Nanobody substitutions against a STAS/SEC14 domain protein

The target was a STAS/SEC14 domain-containing protein from Hymenobacteraceae, or possibly one domain of it.

Target sequence: MGYLTEENIKTGARAYTQALAEAGYKCVLNDTRLIIGSWDHSIDWVVNEWAPSAAKAGLKRFAMLANPESLGESSASTFLSEVKAFEARSFDNLDTARKWLAEAYTR

Starting nanobody: QVQLVESGGGSVQAGGSLRLSCAASGNTRRLIQIGWFRQAPGKEREGVAALLIGGGSTYYADSVKGRFTVSLDNAKNTVYLQMNSLKPEDTALYYCAAEYLFPDPSVNALVFQAYWGQGTQVTVSA

This is the structural model for those sequences.
């Protein structure tokens, strides 16, 4: 989804954290290939508030599926360069993203 | 997967009203948020209105506040956009978009996926 406001971002991020806690999964695949629009306005909150809480809930690897030529890629690039609470990468191919995520379970 | 189908577009004179519908089908569990976007010729797609599940919040672009209302009928898996006091500047292709959560046990990951409808045209004459 294109993220328009801080409230849109927070709603999605809280759903991620709640679902991680419920399911006990260590990984998220965020398929953003159809998402448009900048979310630069929320990067500070996502990196400094949400990411540590998600790591505490068990998140180890966060994969973003993105079209590298999309307008939303700039926000994603900034997030990926700043986040420290867990490993995060972007991918343009589902199979490579899935392979990378699976490594979190094999140590 | 999820399919989103918009309807209710058409031509109307300035000052008129239209109601857009977006019907969701398929695996519609764990809706996170759903909203309306629009794209006018030669312009970038922009957000119009959104409904945030769990928080109960709504968002409206400044240009439509007070004129447009987003609502959800859970029984029909349908989101609506009531558009009143339409202006020529509202002329655009209107898209429904939604984000869903799917656990994927094959890779032990949570998948967050956005879906888009095909769009419905709204044309507002002076």

The site included the target's N-terminus, a helical face from E7 to E22, the C27–D31 strand with its flanking loops, and the helix bearing R98 and Y105. Binder L110 and F112, in CDR3, paired with the strand through backbone hydrogen bonds. Numbering is sequential along each chain. All structures and binding outcomes here were computed, not measured.

The first variant combined L52N and A109F. Binder L52, in CDR2, had packed against target E7, N8 and T11, and A109, in CDR3, against target C27. With both substitutions, predicted binding weakened. The asparagine hydrogen-bonded to target N8 but left E7, while the phenylalanine added target R98, L101, A102 and Y105. Binder D104 lost its salt bridge to target R98, so the ring may have crowded that arginine, though neither substitution was isolated.

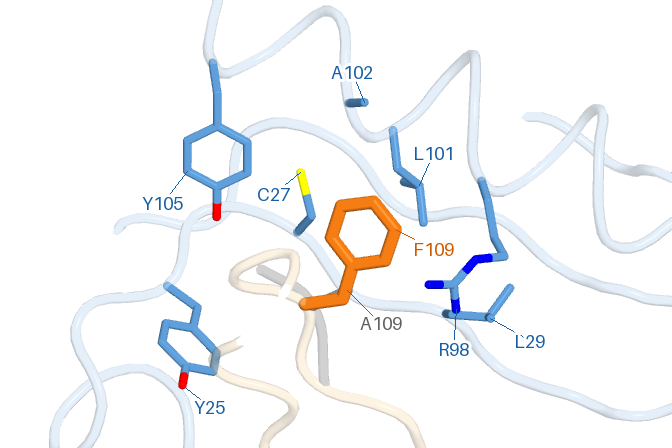
A109F, with the old side chain in gray, the new in orange, and target residues including C27, R98 and Y105 in blue. Only one of the repeated predictions is pictured each time, with dashes for its possible hydrogen bonds; only those that persist from model to model count as bonds in the text.

Q113E replaced a CDR3 glutamine that hydrogen-bonded to target D31. It yielded a binder expected to grip less firmly than the running best, still the starting design. The glutamate left D31 and formed a salt bridge with target R98, probably because the acidic side chains repelled each other.

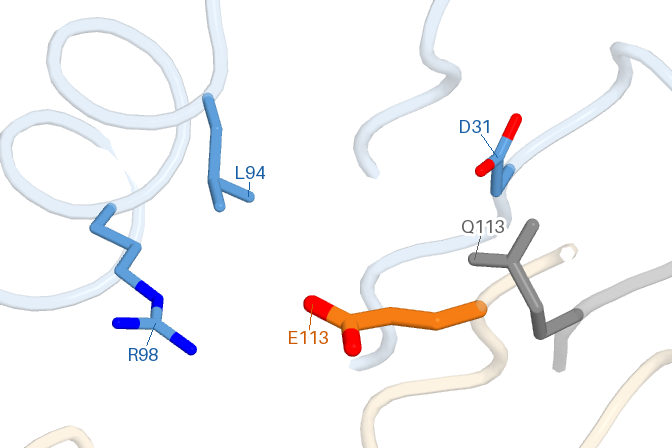
Q113E with target D31, L94 and R98.

A97D and A114L changed CDR3 alanines, the first grazing target M1 and the second target D31 and L34. The pair was about neutral for predicted binding and was not kept. The aspartate packed on target M1 and bonded to the G2 backbone, while the leucine met target M1, L34 and I35. The cost of partly burying a charge may have offset the added packing.

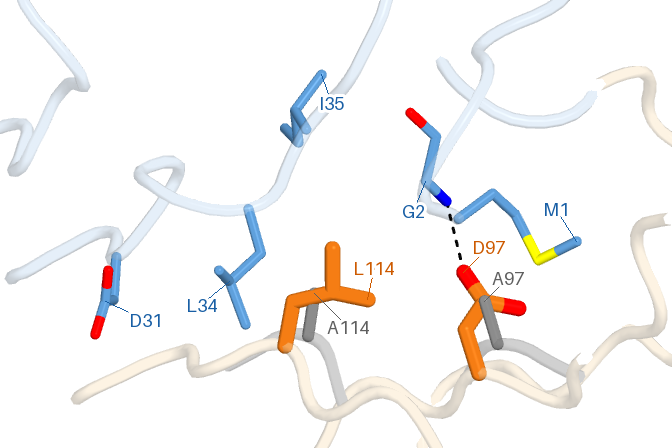
A114L and A97D with target M1, G2, L34 and I35.

A98L and N108I came next, both in CDR3. Binder A98 had only brushed target M1, while N108 lay against target Y25 and Y105, its backbone bonded to the latter. With these substitutions, modelled binding weakened. No reliable pose emerged, leaving no contacts to explain the result.

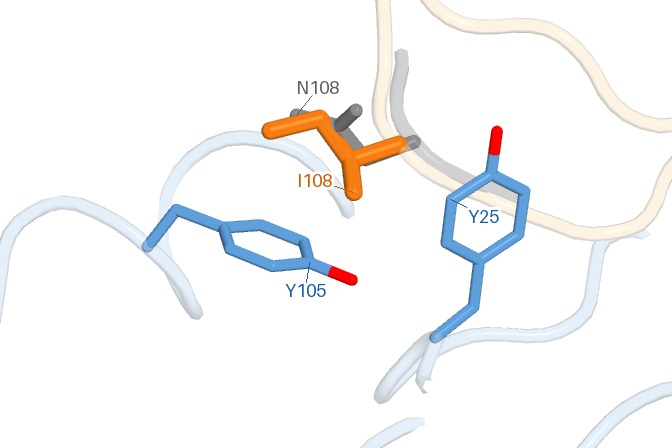
N108I with target Y25 and Y105.

R29F changed a CDR1 residue with no steady target contact, and N108G removed the side chain lying against target Y25 and Y105. Together they yielded a binder predicted to grip more firmly, which became the running best. Binder F29 also made no steady contact, but G108 formed backbone hydrogen bonds with target K26 and C27. Glycine's flexibility plausibly extended the strand pairing, although R29F could have contributed indirectly.

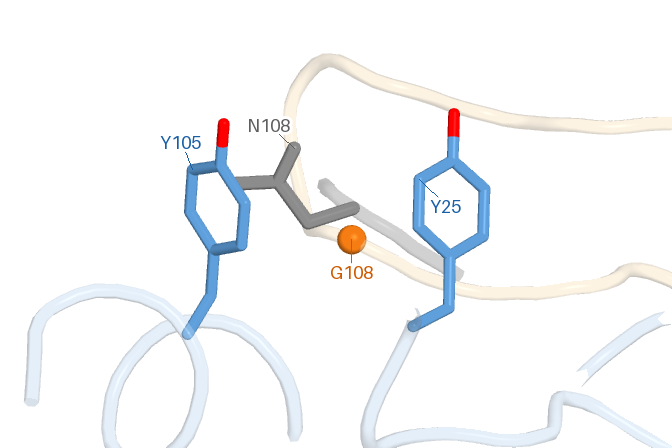
N108G with target Y25 and Y105.

Q33T shortened a CDR1 residue that hydrogen-bonded to both the side chain and the backbone of target N8. It was unfavorable for predicted binding. Threonine kept no steady contact with the target, presumably lacking the reach of the glutamine amide.

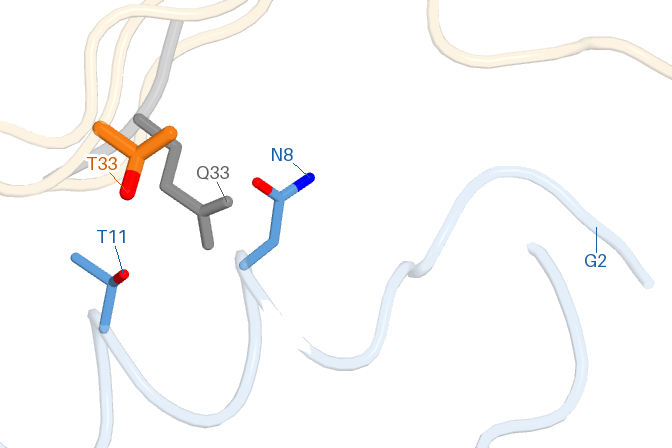
Q33T with target G2, N8 and T11.

A98G removed the binder methyl group that brushed target M1. With A98G, computed binding weakened. The glycine made no lasting contact. So marginal a loss hardly explained the outcome, and the alanine may also have steadied the base of CDR3.

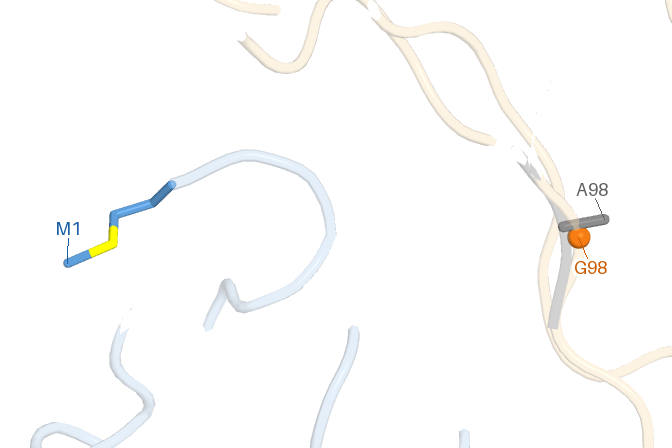
A98G with target M1.

P103L replaced a CDR3 proline resting on target Y25. It yielded a binder expected to hold the target more firmly and was carried forward. Leucine kept the Y25 contact, while binder S57 gained a hydrogen bond to target E7 and binder L101 reached target A15. Removing the proline probably let the loop settle differently, enough to outweigh the loss of binder G108's backbone bonds to target K26 and C27.

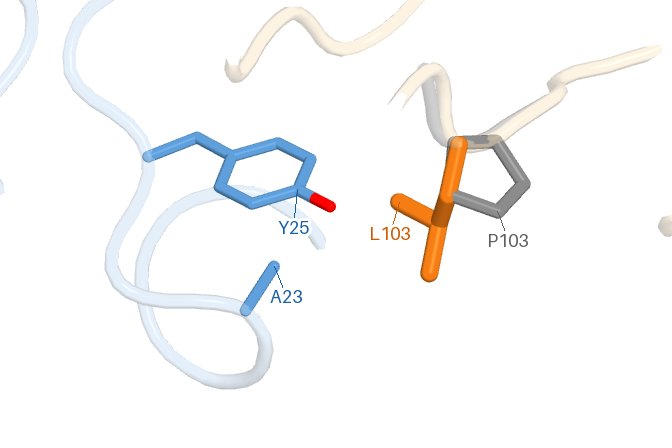
P103L with target A23 and Y25.

A109M and A114P replaced CDR3 alanines that touched target C27 and I35, respectively. The pair was favorable for predicted binding and joined the running best. Methionine spanned target C27, L29 and R98, and proline covered target L34 and I35. Binder F37 and Y59 also gained contact with target L4. A flexible chain may have fitted between strand and helix more easily than the earlier phenylalanine, while proline may have stiffened the loop's end.

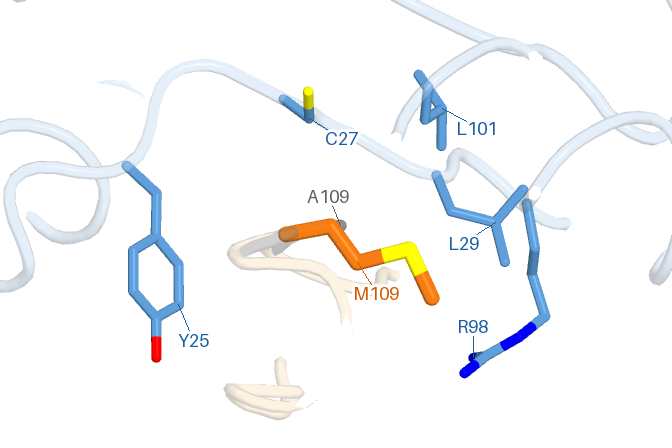
A109M with nearby target residues, including C27, L29 and R98.

Y59S and L101I were tried together. Binder Y59, in CDR2, had covered target L4 and T5, and binder L101, in CDR3, target A15 and Y16. With the pair, predicted binding weakened. Serine hydrogen-bonded to target N8 instead, and isoleucine kept the leucine's contacts while adding target A19. Losing the aromatic packing seemed the likelier cause, though the effects were not separated.

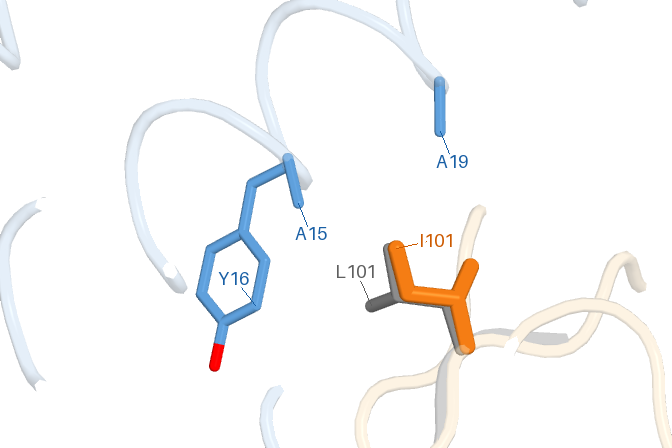
L101I with target A15, Y16 and A19.

G55S altered a CDR2 glycine with no steady contact, and F112N a CDR3 ring seated against target Y16, N30 and I35. They yielded a binder predicted to grip far less firmly than the running best. Serine bonded to target E7, and asparagine to target Y16 and N30, but the I35 packing disappeared, as did the salt bridge from binder R30 to target E22. The new hydrogen bonds apparently could not repay those losses.

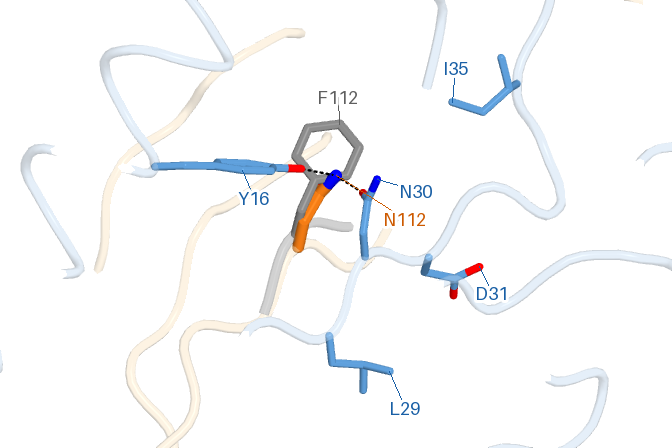
F112N with target Y16, L29, N30, D31 and I35.

L52F enlarged the leucine lying on target E7, N8 and T11, while M109A trimmed the methionine spanning target C27, L29 and R98. The combination was strongly unfavorable for modelled binding. Phenylalanine retained only target N8, and alanine only target C27. Both positions lost packing, the ring perhaps being too bulky to lie along the helix.

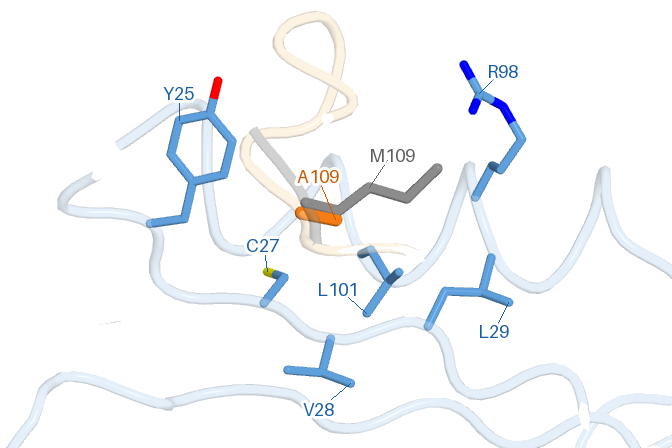
M109A with target residues including C27, V28, L29 and R98.

M109A was then made alone, again shortening the side chain on target C27, L29 and R98. With this reversion, predicted binding weakened. Only the C27 contact remained at that position, and nothing changed elsewhere, which supported a direct contribution from methionine. The drop was smaller than in the previous variant, suggesting that L52F had carried its own cost.

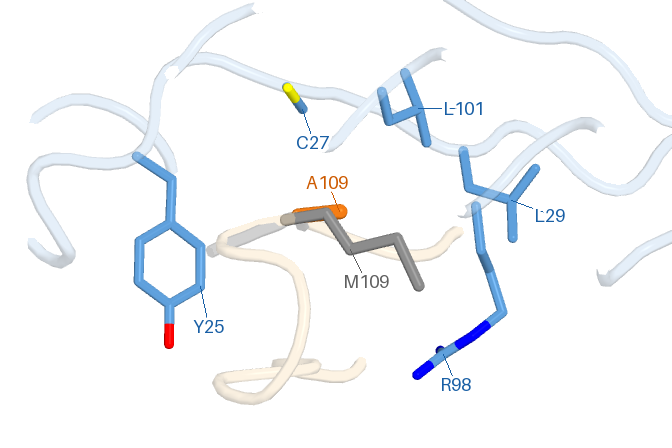
M109A with target Y25, C27, L29, R98 and L101.

M109A was next paired with F112N, removing both the methionine on target C27, L29 and R98 and the ring on target Y16, N30 and I35. This yielded a binder expected to grip far less firmly. Alanine touched only target C27, while asparagine kept the strand pairing and bonded to target Y16 and N30 but lost I35. Packing losses at both ends of the paired segment probably compounded.

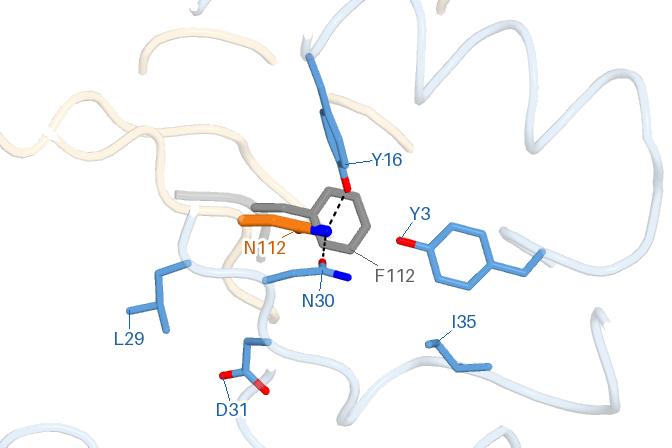
F112N with target residues including Y3, Y16, N30 and I35.

L52I and Y59R changed the CDR2 leucine on target E7, N8 and T11 and the tyrosine on target L4 and T5. Together they were strongly unfavorable for predicted binding. Isoleucine lost target E7, and arginine formed a salt bridge with it but left target L4, as did binder F37. As with Y59S, a polar contact seemed a poor exchange for covering L4, though L52I may have shared the blame.

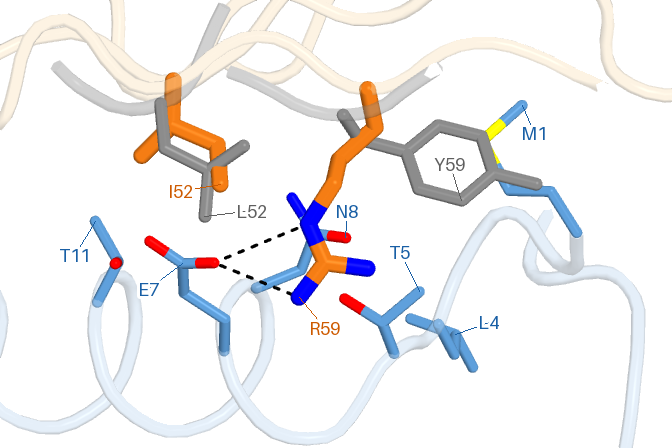
L52I and Y59R with target L4, T5, E7, N8 and T11.

G55S was made alone, at the CDR2 glycine that had no regular partner on the target. With G55S, computed binding weakened sharply. Serine hydrogen-bonded to target E7, but binder Q33 and F37 lost target M1, and F37 also lost target L4. The loop may have needed a backbone shape that glycine adopts easily, with its distortion unsettling the packing at the target's N-terminus.

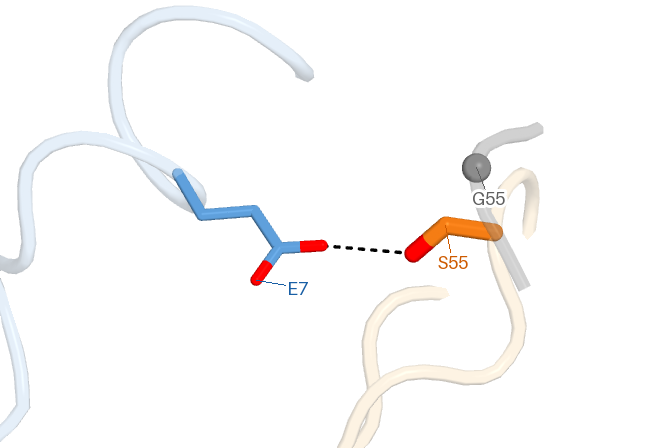
G55S with target E7.

F112N alone replaced the ring against target Y16, N30 and I35. It yielded a binder predicted to hold less firmly, though the drop was smaller than when G55S or M109A accompanied it. The backbone bonds to target L29 and D31 survived, and the amide bonded to target Y16 and N30, but its side chain missed I35. This patch apparently suited a large nonpolar group better than a small polar one.

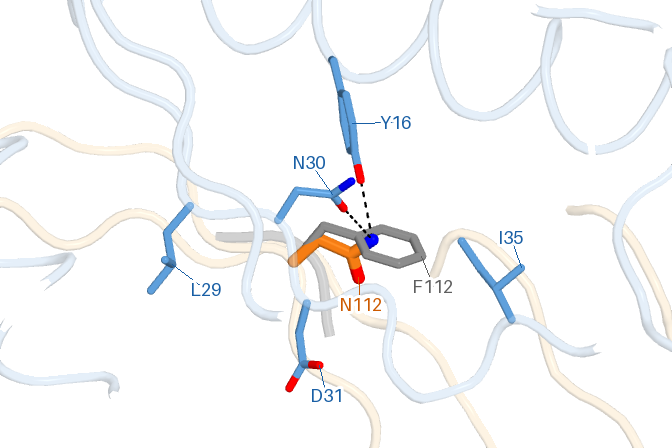
F112N beside target Y16, N30 and I35.

V111Y enlarged a CDR3 valine that rested on target L29. It was strongly unfavorable for predicted binding. Tyrosine still touched L29, and binder Q113 lost its hydrogen bond to target D31. The contacts did not fully explain so large a drop; the compact, β-branched valine may have helped the paired segment sit closely.

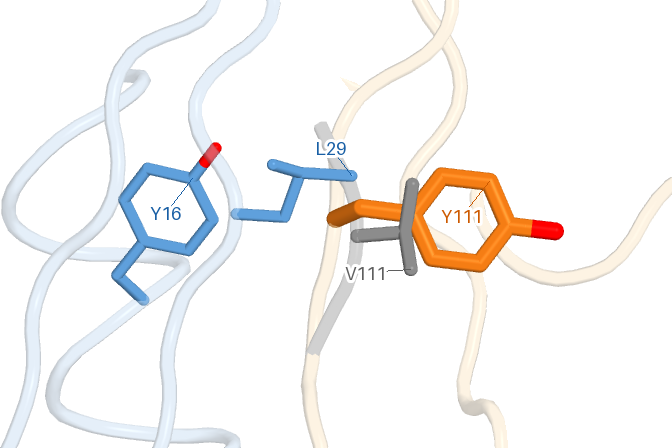
V111Y with target Y16 and L29.

The overall best design carried R29F, P103L, N108G, A109M and A114P. It was predicted to bind far better than the start, with a confidently modelled interface.

Final sequence: QVQLVESGGGSVQAGGSLRLSCAASGNTFRLIQIGWFRQAPGKEREGVAALLIGGGSTYYADSVKGRFTVSLDNAKNTVYLQMNSLKPEDTALYYCAAEYLFLDPSVGMLVFQPYWGQGTQVTVSA

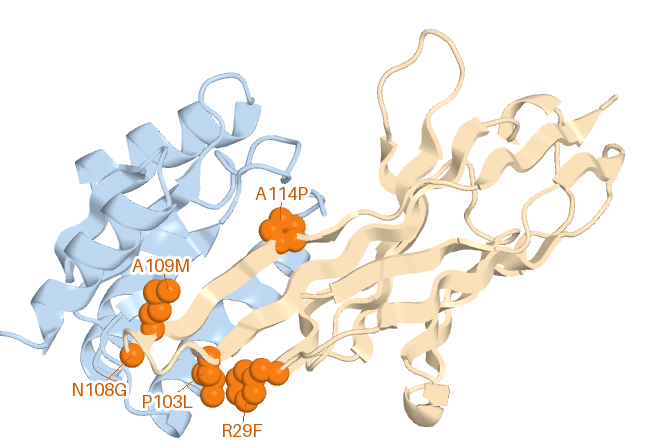
The final complex, with the target pale blue, the binder pale orange and side chains differing from the start as orange spheres.

The predictions favored a binder whose CDR3 paired with the target's C27–D31 strand through the backbones of L110 and F112, with nonpolar packing around that pairing. On the binder, this meant flexible methionine at 109, compact valine at 111, an aromatic ring at 112 and a neutral amide at 113. Leucine was preferred to proline at 103, and alanine to glycine at 98. Binder G108 and P114 belonged to favorable pairs but were never tested alone.

Away from the strand, the predictions favored binder Q33 reaching target N8, glycine at binder position 55, and binder F37 and Y59 covering target L4. Support for binder Y59, and for L52 on the target helix, came only from paired substitutions, and F37 was never varied. The changes to avoid in the binder were an acid facing target D31, a bulky ring at 111, serine at 55, and trading nonpolar packing for new hydrogen bonds or salt bridges.